The target is the Trk system potassium uptake protein TrkA from Micrococcaceae.

Target sequence: MDVAVSTPRLMTALVEEAVEVGDVVRLLTLQAGGATLVEYTVPEDHPVIGYRVDHVQWPTDTVLTAILRDGAPIAPSADVVLEGSDELFFITTIAGEDQIRALFA

Starting nanobody, numbered sequentially along the chain: QVQLQESGGGSVQAGGSLRLSCVASGSDNGRVATDWYRQAPGKQRELVAGIHKFAPPIYGDFVKGRFTISRDNAKNTVYLQMDSLKPEDTAVYYCAAWVPTSERKWKKYWGHGTQVTVSS

The two are predicted to dock like this:
């Protein structure tokens, strides 16, 4: 299988990820129209800081797939405590993006 | 300006109960999180309980089912019901709340604290 990540899509995702801390950024749209990969970078002064991953009510059609902290991947295990500047990665739906946005608003 | 006022503290014998209240004034209706902290003399402030729109209520490990946090949105009040109190629960209890500002920013406000004293 050829890896067919088009350069414009990759550049667009990187630019969007770099633009706004504290906003939901769509990185990829997964085929068949139902799912997206999105990112949310936790602001330094956000109420979620100090909460464990398993204590957050993530939207039902949403999976927290990874956390980046200081450039290193952290598995989103139940006992991981969220920190400012954590980059949270989700597989979700278009409706789930809005629910993530509302969750962190 | 948001102001938080704690009440309901006092002295009680071990095994007793108290209910703390945290009333917010001056806030818009956008308060997203309220926590109770406590600080005993010579110790660092520690989380007792939190109620947030993004999570079920949480409790510090030392609570072990003895305390219950709840919220009455109509009264802008968060309660901490403390049952089966122990002398080690003696501390000043502080209410803290996070309020969103006009952007992707939040501000944390603290109350003045209310003393809880549990005698053996």
């Amino acid at each position: 299988m050829d890896v067919a990540v088009s350069t414009p899509r990759l550049m667009t995702a990187l630019v969007e990820e770099a633009v706004e801390v504290g906003d939901v950024v769509r990185l990829l749209t997964l085929q068949a129209g139902g799912a997206t990969l999105v990112e949310y970078t936790v602001p330094e002064d956000h109420p979620v800081i100090g909460y464990r991953v398993d204590h957050v009510q993530w939207p039902t059609d949403t999976v927290l797939t990874a956390i980046l902290r200081d450039g290193a991947p952290i598995a989103p295990s139940a006992d991981v405590v969220l920190e400012g500047s954590d980059e949270l990665f989700f597989i979700t739906t278009i409706a789930g993006e809005d629910q993530i946005r509302a969750l962190f608003a | 300006q948001v102001q938080l006022q704690e009440s309901g503290g006092g002295s009680v014998q071990a095994g007793g109960s108290l209910r703390l209240s945290c009333v917010a004034s001056g806030s818009d209706n956008g308060r997203v999180a309220t926590d109770w902290y406590r600080q005993a003399p010579g110790k660092q402030r520690e989380l007792v309980a939190g109620i947030h729109k993004f999570a079920p209520p949480i409790y510090g490990d030392f609570v072990k089912g003895r305390f219950t946090i709840s919220r009455d949105n109509a009264k802008n009040t968060v309660y901490l019901q403390m049952d089966s109190l122990k002398p080690e629960d003696t501390a000043v209890y502080y209410c803290a709340a996070w309020v969103p500002t006009s952007e992707r920013k939040w501000k944390k406000y603290w109350g003045h604290g209310t003393q809880v004293t549990v005698s053996s």

All structures and outcomes here come from computational prediction, and none has been measured.

The first variant makes two edits in the binder's CDR3, p.Pro100Lys and p.Trp106Phe, and its predicted binding is stronger than that of the starting design, which has no reliable placement on the target. Phe106 now lies against target His46, Pro47 and Ala105, while Lys100 also reaches Ala105. A compact aromatic ring plausibly suits this histidine and proline surface, although either edit could be responsible. This variant becomes the reference.

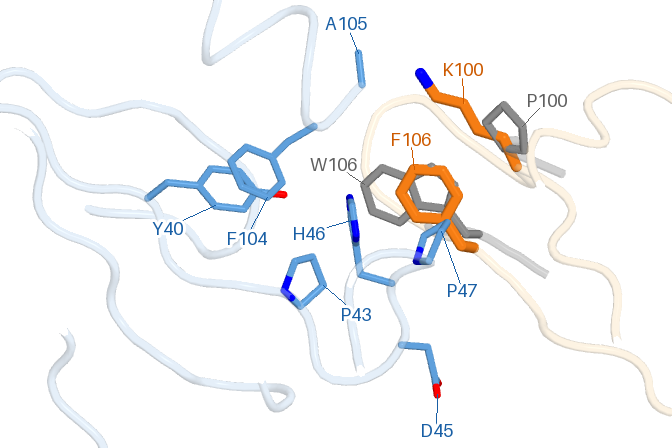
The edits p.Trp106Phe and p.Pro100Lys near target His46, Pro47 and Ala105, with old side chains in gray, new ones in orange and target residues in blue. These views use one predicted model apiece and draw its polar contacts as dashes; some don't hold up in repeat predictions, and the text doesn't count them.

With p.Pro56Ala in CDR2 and p.Trp98Ser and p.Arg104Ala in CDR3, predicted binding is much weaker. In the reference, binder Pro56 touches target Gln57, Trp98 covers target Asp45, His46 and Pro47, and Arg104 rests on target Gly22 and Asp23, forming a salt bridge with the latter. Shrinking all three probably removes too much packing, along with the charge pair, and the complex is no longer modelled with confidence.

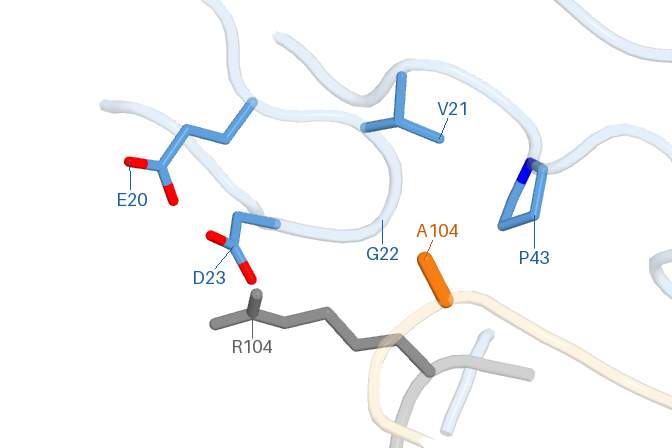
The edit p.Arg104Ala beside target Val21, Gly22 and Asp23.

Combining p.Lys53Glu in CDR2 with p.Phe106Leu weakens predicted binding sharply, leaving no dependable pose. Binder Lys53 donates a hydrogen bond to the backbone of target Ala105 in the reference, which a glutamate side chain cannot ordinarily do. Leucine at 106 stays hydrophobic but lacks the flat face that phenylalanine presents to target His46 and Pro47.

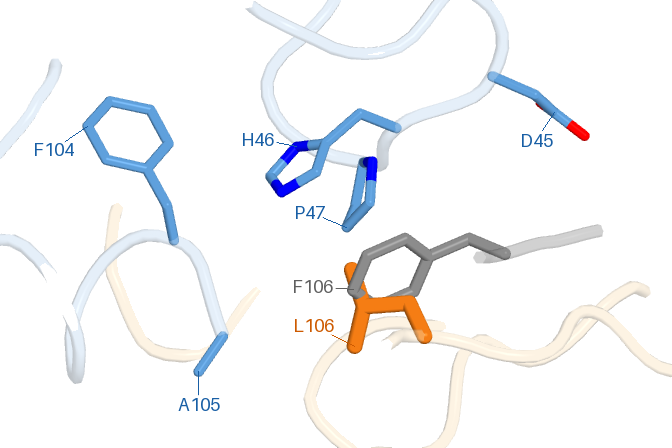
The edit p.Phe106Leu near target His46, Pro47 and Ala105.

Three CDR2 edits, p.His52Met, p.Ala55Val and p.Pro56Leu, give stronger predicted binding. Binder Met52 gives up the histidine's packing and hydrogen bond with target Tyr51, keeps Pro47 and gains Val48. Binder Val55 fits against target Tyr51, His55 and Val56, where alanine only grazed the surface. Leu56 moves from target Gln57 to His55 and forms a main-chain hydrogen bond with it, perhaps helped by the backbone NH that proline lacks.

Elsewhere, binder Ala33 meets target Pro47, and binder Ile51 and Phe106 gain backbone hydrogen bonds to target Tyr51 and Asp45, respectively. These gains seem to outweigh the loss of binder Ile58's contact with target His55 and of Trp98's with Asp45 and His46. All three edits pass into the new reference.

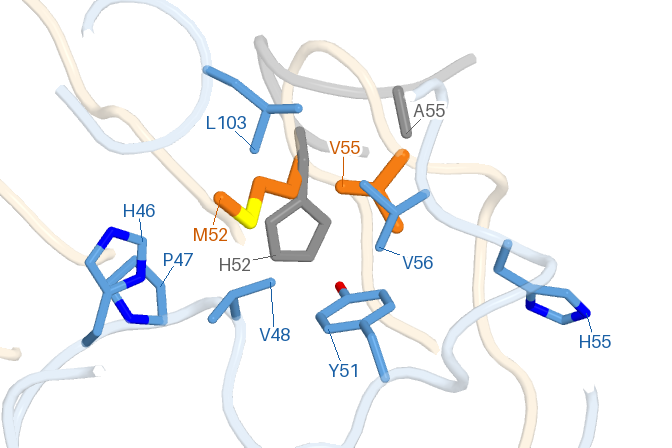
The edits p.His52Met and p.Ala55Val among target Pro47, Val48, Tyr51, His55 and Val56.

Predicted binding for p.Ala33Ile in CDR1 with p.Ile58Leu in CDR2 is far weaker. Each residue keeps its target partner, Pro47 and Tyr51 respectively, and binder Arg31 gains hydrogen bonds to the backbone of target Ala102, Leu103 and Ala105. However, the backbone hydrogen bonds from binder Ile51 and Phe106 disappear, as does Phe106's packing on target Asp45. The added bulk at 33 may shift the binder out of register.

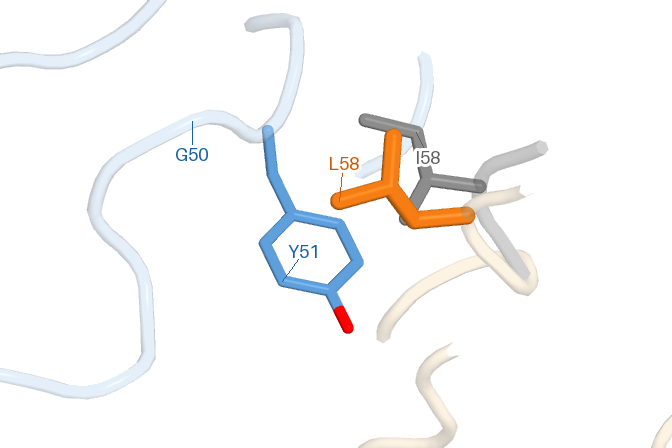
The edit p.Ile58Leu beside target Gly50 and Tyr51.

The variant carrying p.Val32His in CDR1, p.Trp98Glu and p.Phe106Trp is predicted to bind much more weakly, and its position on the target is uncertain. All three binder sites touch target Pro47 in the reference. Polar groups at 32 and 98 probably suit that nonpolar ring poorly, and glutamate may also be repelled by target Asp45. Tryptophan at 106 restores the residue of the starting design, which likewise lacks a settled pose.

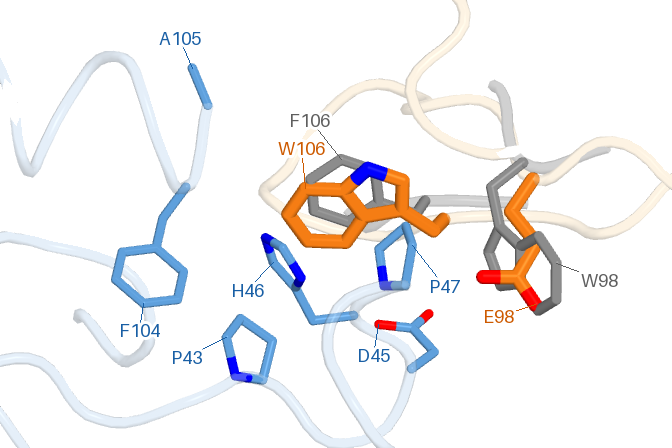
The edits p.Phe106Trp and p.Trp98Glu near target Asp45, His46 and Pro47.

When p.Phe54Leu in CDR2 accompanies p.Lys105Pro in CDR3, predicted binding is weaker. Binder Leu54 retains the main-chain hydrogen bond with target Gln57 and the packing on Leu103, and Pro105, like the lysine, only brushes target Asp45. The visible loss is next door, where binder Arg104 leaves target Gly22 and breaks its salt bridge with Asp23. Proline may constrain the loop enough to displace the arginine.

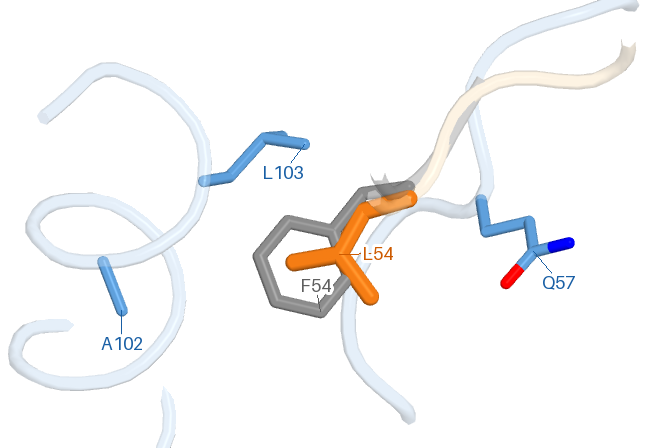
The edit p.Phe54Leu near target Gln57, Ala102 and Leu103.

The CDR2 edits p.Ile51Leu, p.Leu56Gln and p.Ile58Glu also yield weaker predicted binding. Binder Leu51 keeps the backbone hydrogen bond to target Tyr51, and Gln56 keeps both interactions with target His55. Binder Glu58 stays on Tyr51 and adds packing and a hydrogen bond with His55. The contacts therefore do not explain the decline, though a carboxylate may be unwelcome on this acidic target.

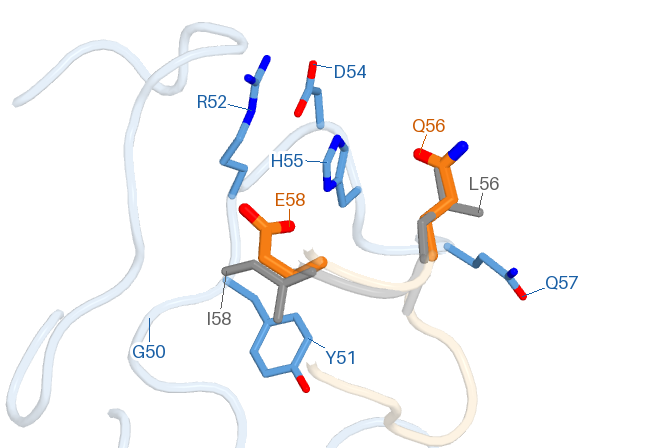
The edits p.Ile58Glu and p.Leu56Gln near target Tyr51, Asp54 and His55.

Introducing p.Ile51Lys and p.Met52Leu makes predicted binding far weaker, with no trustworthy arrangement of the two chains. Binder Ile51 bonds to target Tyr51 through the backbone, so lysine could act indirectly, by unsettling the local fold. Branched leucine may also fit target Pro47 and Val48 less well than flexible methionine does.

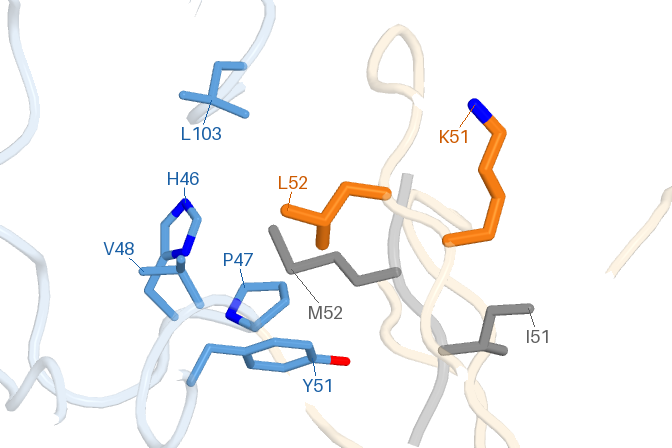
The edits p.Met52Leu and p.Ile51Lys near target Pro47, Val48 and Tyr51.

For p.Gly50Leu in CDR2 together with p.Phe106Leu, predicted binding is again much weaker and the pose is unresolved. Binder Gly50 sits at the edge of contact with target Tyr51, where a side chain might crowd the interface. Leucine at 106 also removes the ring that spans target Asp45, His46, Pro47 and Ala105, so the cost cannot be assigned to glycine's replacement alone.

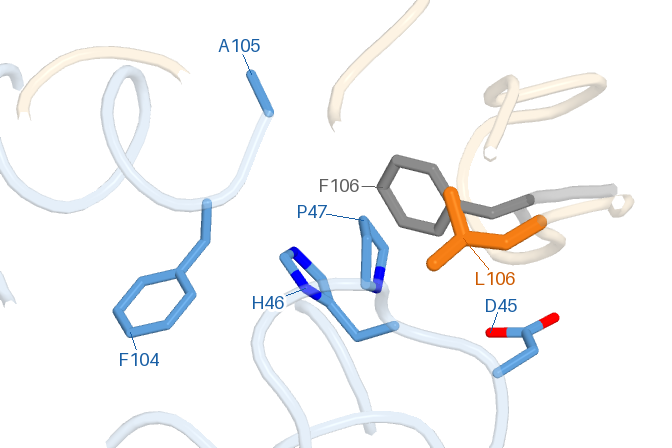
The edit p.Phe106Leu, laid onto the reference's pose, near target Asp45, His46, Pro47 and Ala105.

The set p.Val55Ser, p.Leu56Gly and p.Trp98Glu greatly weakens predicted binding, and no convincing complex emerges. Serine gives up the nonpolar bulk that binder Val55 sets against target Tyr51, His55 and Val56. Glycine could still make the main-chain hydrogen bond with target His55, but has no side chain to pack there. Glutamate once more replaces a ring facing target Pro47, so both patches probably suffer.

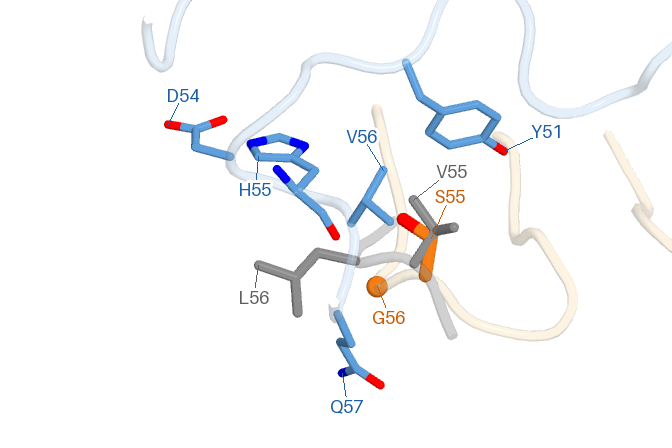
The edits p.Val55Ser and p.Leu56Gly, laid onto the reference's pose, near target Tyr51, His55 and Val56.

A variant with p.Trp98Tyr and p.Phe106Leu shows far weaker predicted binding and cannot be placed reliably. Both edits alter the binder's cover over target Pro47, though tyrosine keeps an aromatic ring at 98. Leucine at 106 has now accompanied a lost pose with three different partners, which makes it the likelier cause and leaves tyrosine's own effect unknown.

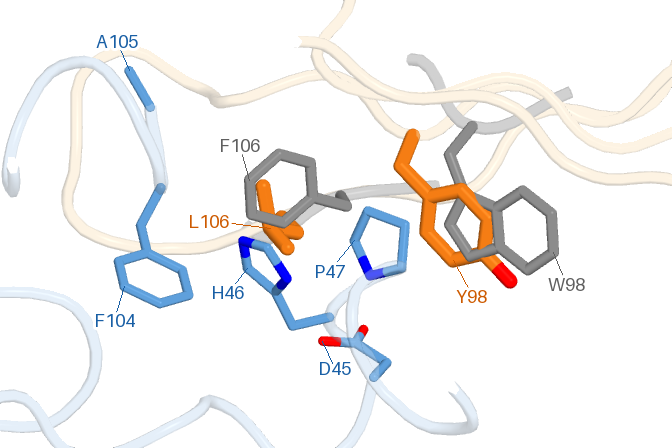
The edits p.Phe106Leu and p.Trp98Tyr around target His46 and Pro47.

Pairing p.Gly50Trp with p.Phe106Lys leaves predicted binding much weaker, again without a credible pose. Tryptophan puts the largest side chain where binder Gly50 just approaches target Tyr51. Lysine at 106 could in principle pair with target Asp45, but any such attraction appears insufficient to offset the lost ring on His46 and Pro47, the bulk at 50, or both.

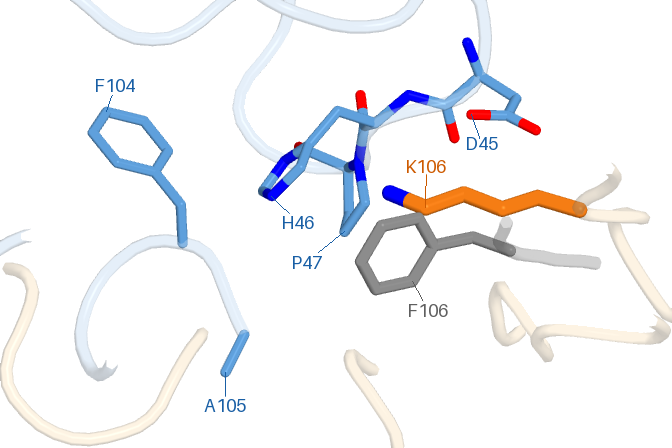
The edit p.Phe106Lys, laid onto the reference's pose, near target Asp45, His46 and Pro47.

With p.Val55Ile and p.Leu56Ile, the binder is predicted to bind more weakly. Both residues keep their contacts around target Tyr51, His55 and Val56. Farther away, binder Trp98 gains target Asp45, while Phe106 loses both its packing and its backbone hydrogen bond there. Even conservative changes in CDR2 shape may thus tilt the binder enough to disturb CDR3.

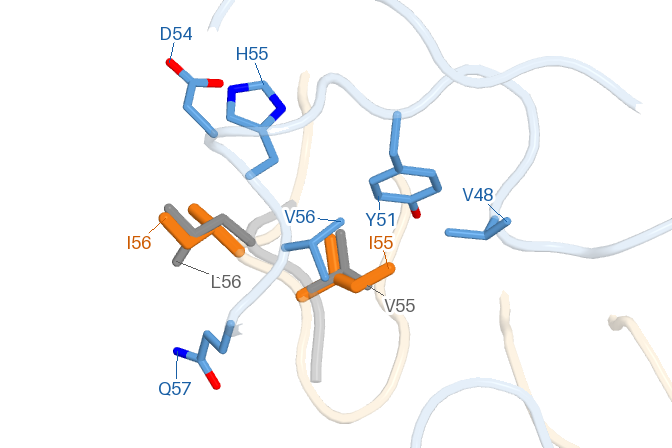
The edits p.Val55Ile and p.Leu56Ile near target Tyr51, His55 and Val56.

Predicted binding is weaker for p.Ile58Tyr with p.Lys105Trp. Binder Tyr58 rests on target Tyr51 as isoleucine does, and Trp105 remains only marginally in touch with target Asp45. The larger rings gain no new partners, and the unchanged contacts offer no explanation for the result.

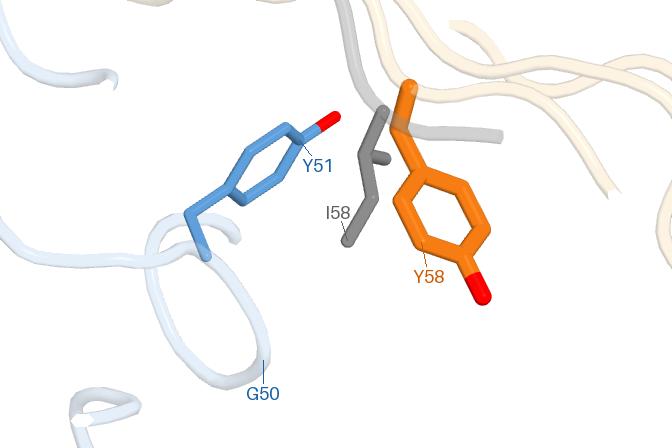
The edit p.Ile58Tyr beside target Gly50 and Tyr51.

The edits p.Met52Gln and p.Phe54Tyr produce weaker predicted binding. Binder Gln52 hydrogen bonds to the backbone of target Pro47 and packs on Pro47 and Tyr51, but leaves Val48, while Tyr54 preserves the phenylalanine's contacts. Binder Ile58 regains target His55 and Trp98 regains Asp45 and His46, whereas Val55 loses target Val56 and Phe106 loses its hold on Asp45. This resembles the arrangement with histidine at 52, suggesting that a nonpolar residue reaching Val48 seats the binder better.

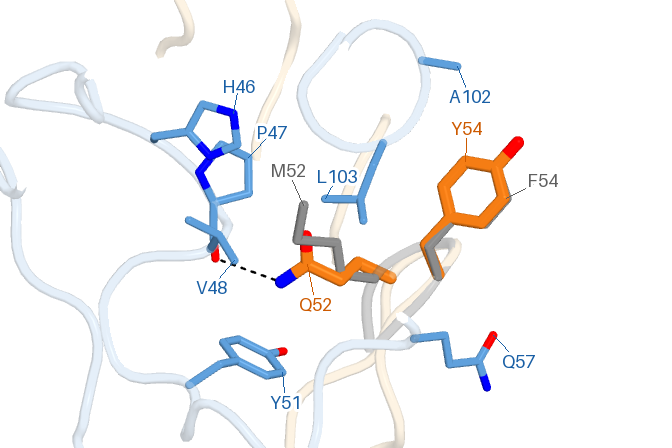
The edits p.Phe54Tyr and p.Met52Gln near target Pro47, Val48, Tyr51, Gln57 and Leu103.

With p.Ile58Arg and p.Trp98His, predicted binding is much stronger. Binder Arg58 extends across target Gly50 as well as Tyr51, and His98 keeps a smaller ring on target Pro47. Binder Met52 loses Pro47 and Phe106 loses target Ala105, so the contacts hardly account for the size of the gain. Arginine's reach and positive charge may suit the acidic target, and histidine may ease crowding, but the two effects cannot be separated. Both edits enter the reference.

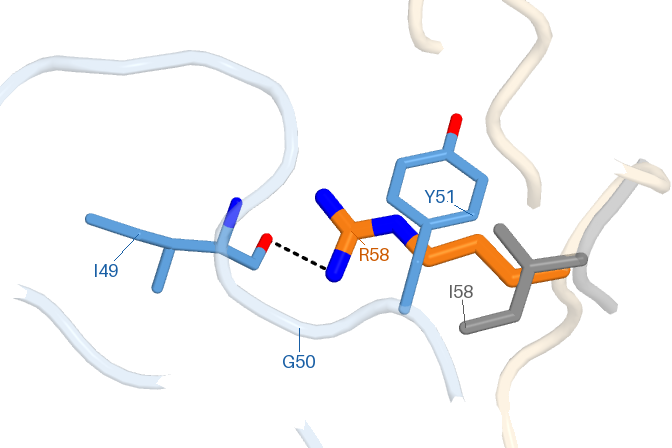
The edit p.Ile58Arg near target Ile49, Gly50 and Tyr51.

This variant is the best design overall, with a confidently modelled interface and far stronger predicted binding than the start. It carries p.His52Met, p.Ala55Val, p.Pro56Leu, p.Ile58Arg, p.Trp98His, p.Pro100Lys and p.Trp106Phe.

Final sequence: QVQLQESGGGSVQAGGSLRLSCVASGSDNGRVATDWYRQAPGKQRELVAGIMKFVLPRYGDFVKGRFTISRDNAKNTVYLQMDSLKPEDTAVYYCAAHVKTSERKFKKYWGHGTQVTVSS

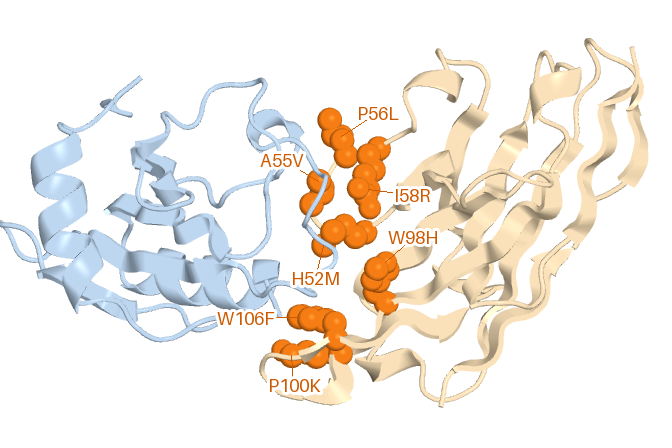
The whole final complex, with the target in pale blue, the binder in pale orange and side chains that differ from the start as orange spheres.

The predictions favor a binder that surrounds target Pro47 and follows the chain from Val48 to Gln57, although every preference is inferred from edits made in groups. Around Pro47, they favor small nonpolar residues at binder positions 32 and 33, histidine at 98 and phenylalanine at 106, which also packs on target His46 and makes a backbone hydrogen bond to Asp45.

In CDR2, the predictions favor methionine at 52 against target Val48 and Tyr51, phenylalanine at 54 against Leu103, valine at 55 against Tyr51, His55 and Val56, leucine at 56 against His55, and arginine at 58 over Gly50 and Tyr51. Backbone hydrogen bonds secure this stretch, linking binder Gly50 and Ile51 to target Tyr51, binder Phe54 to target Gln57 and binder Leu56 to target His55. At the margins, binder Arg104 pairs with target Asp23 and binder Lys100 rests on target Ala105.

The predictions argue against added bulk at binder positions 33 and 50, glutamate at 53, 58 or 98, polar residues at 52 or 55, proline beside Arg104, and leucine, lysine or tryptophan at 106. They also give little reason to add side-chain hydrogen bonds at the expense of the existing packing and backbone pairing.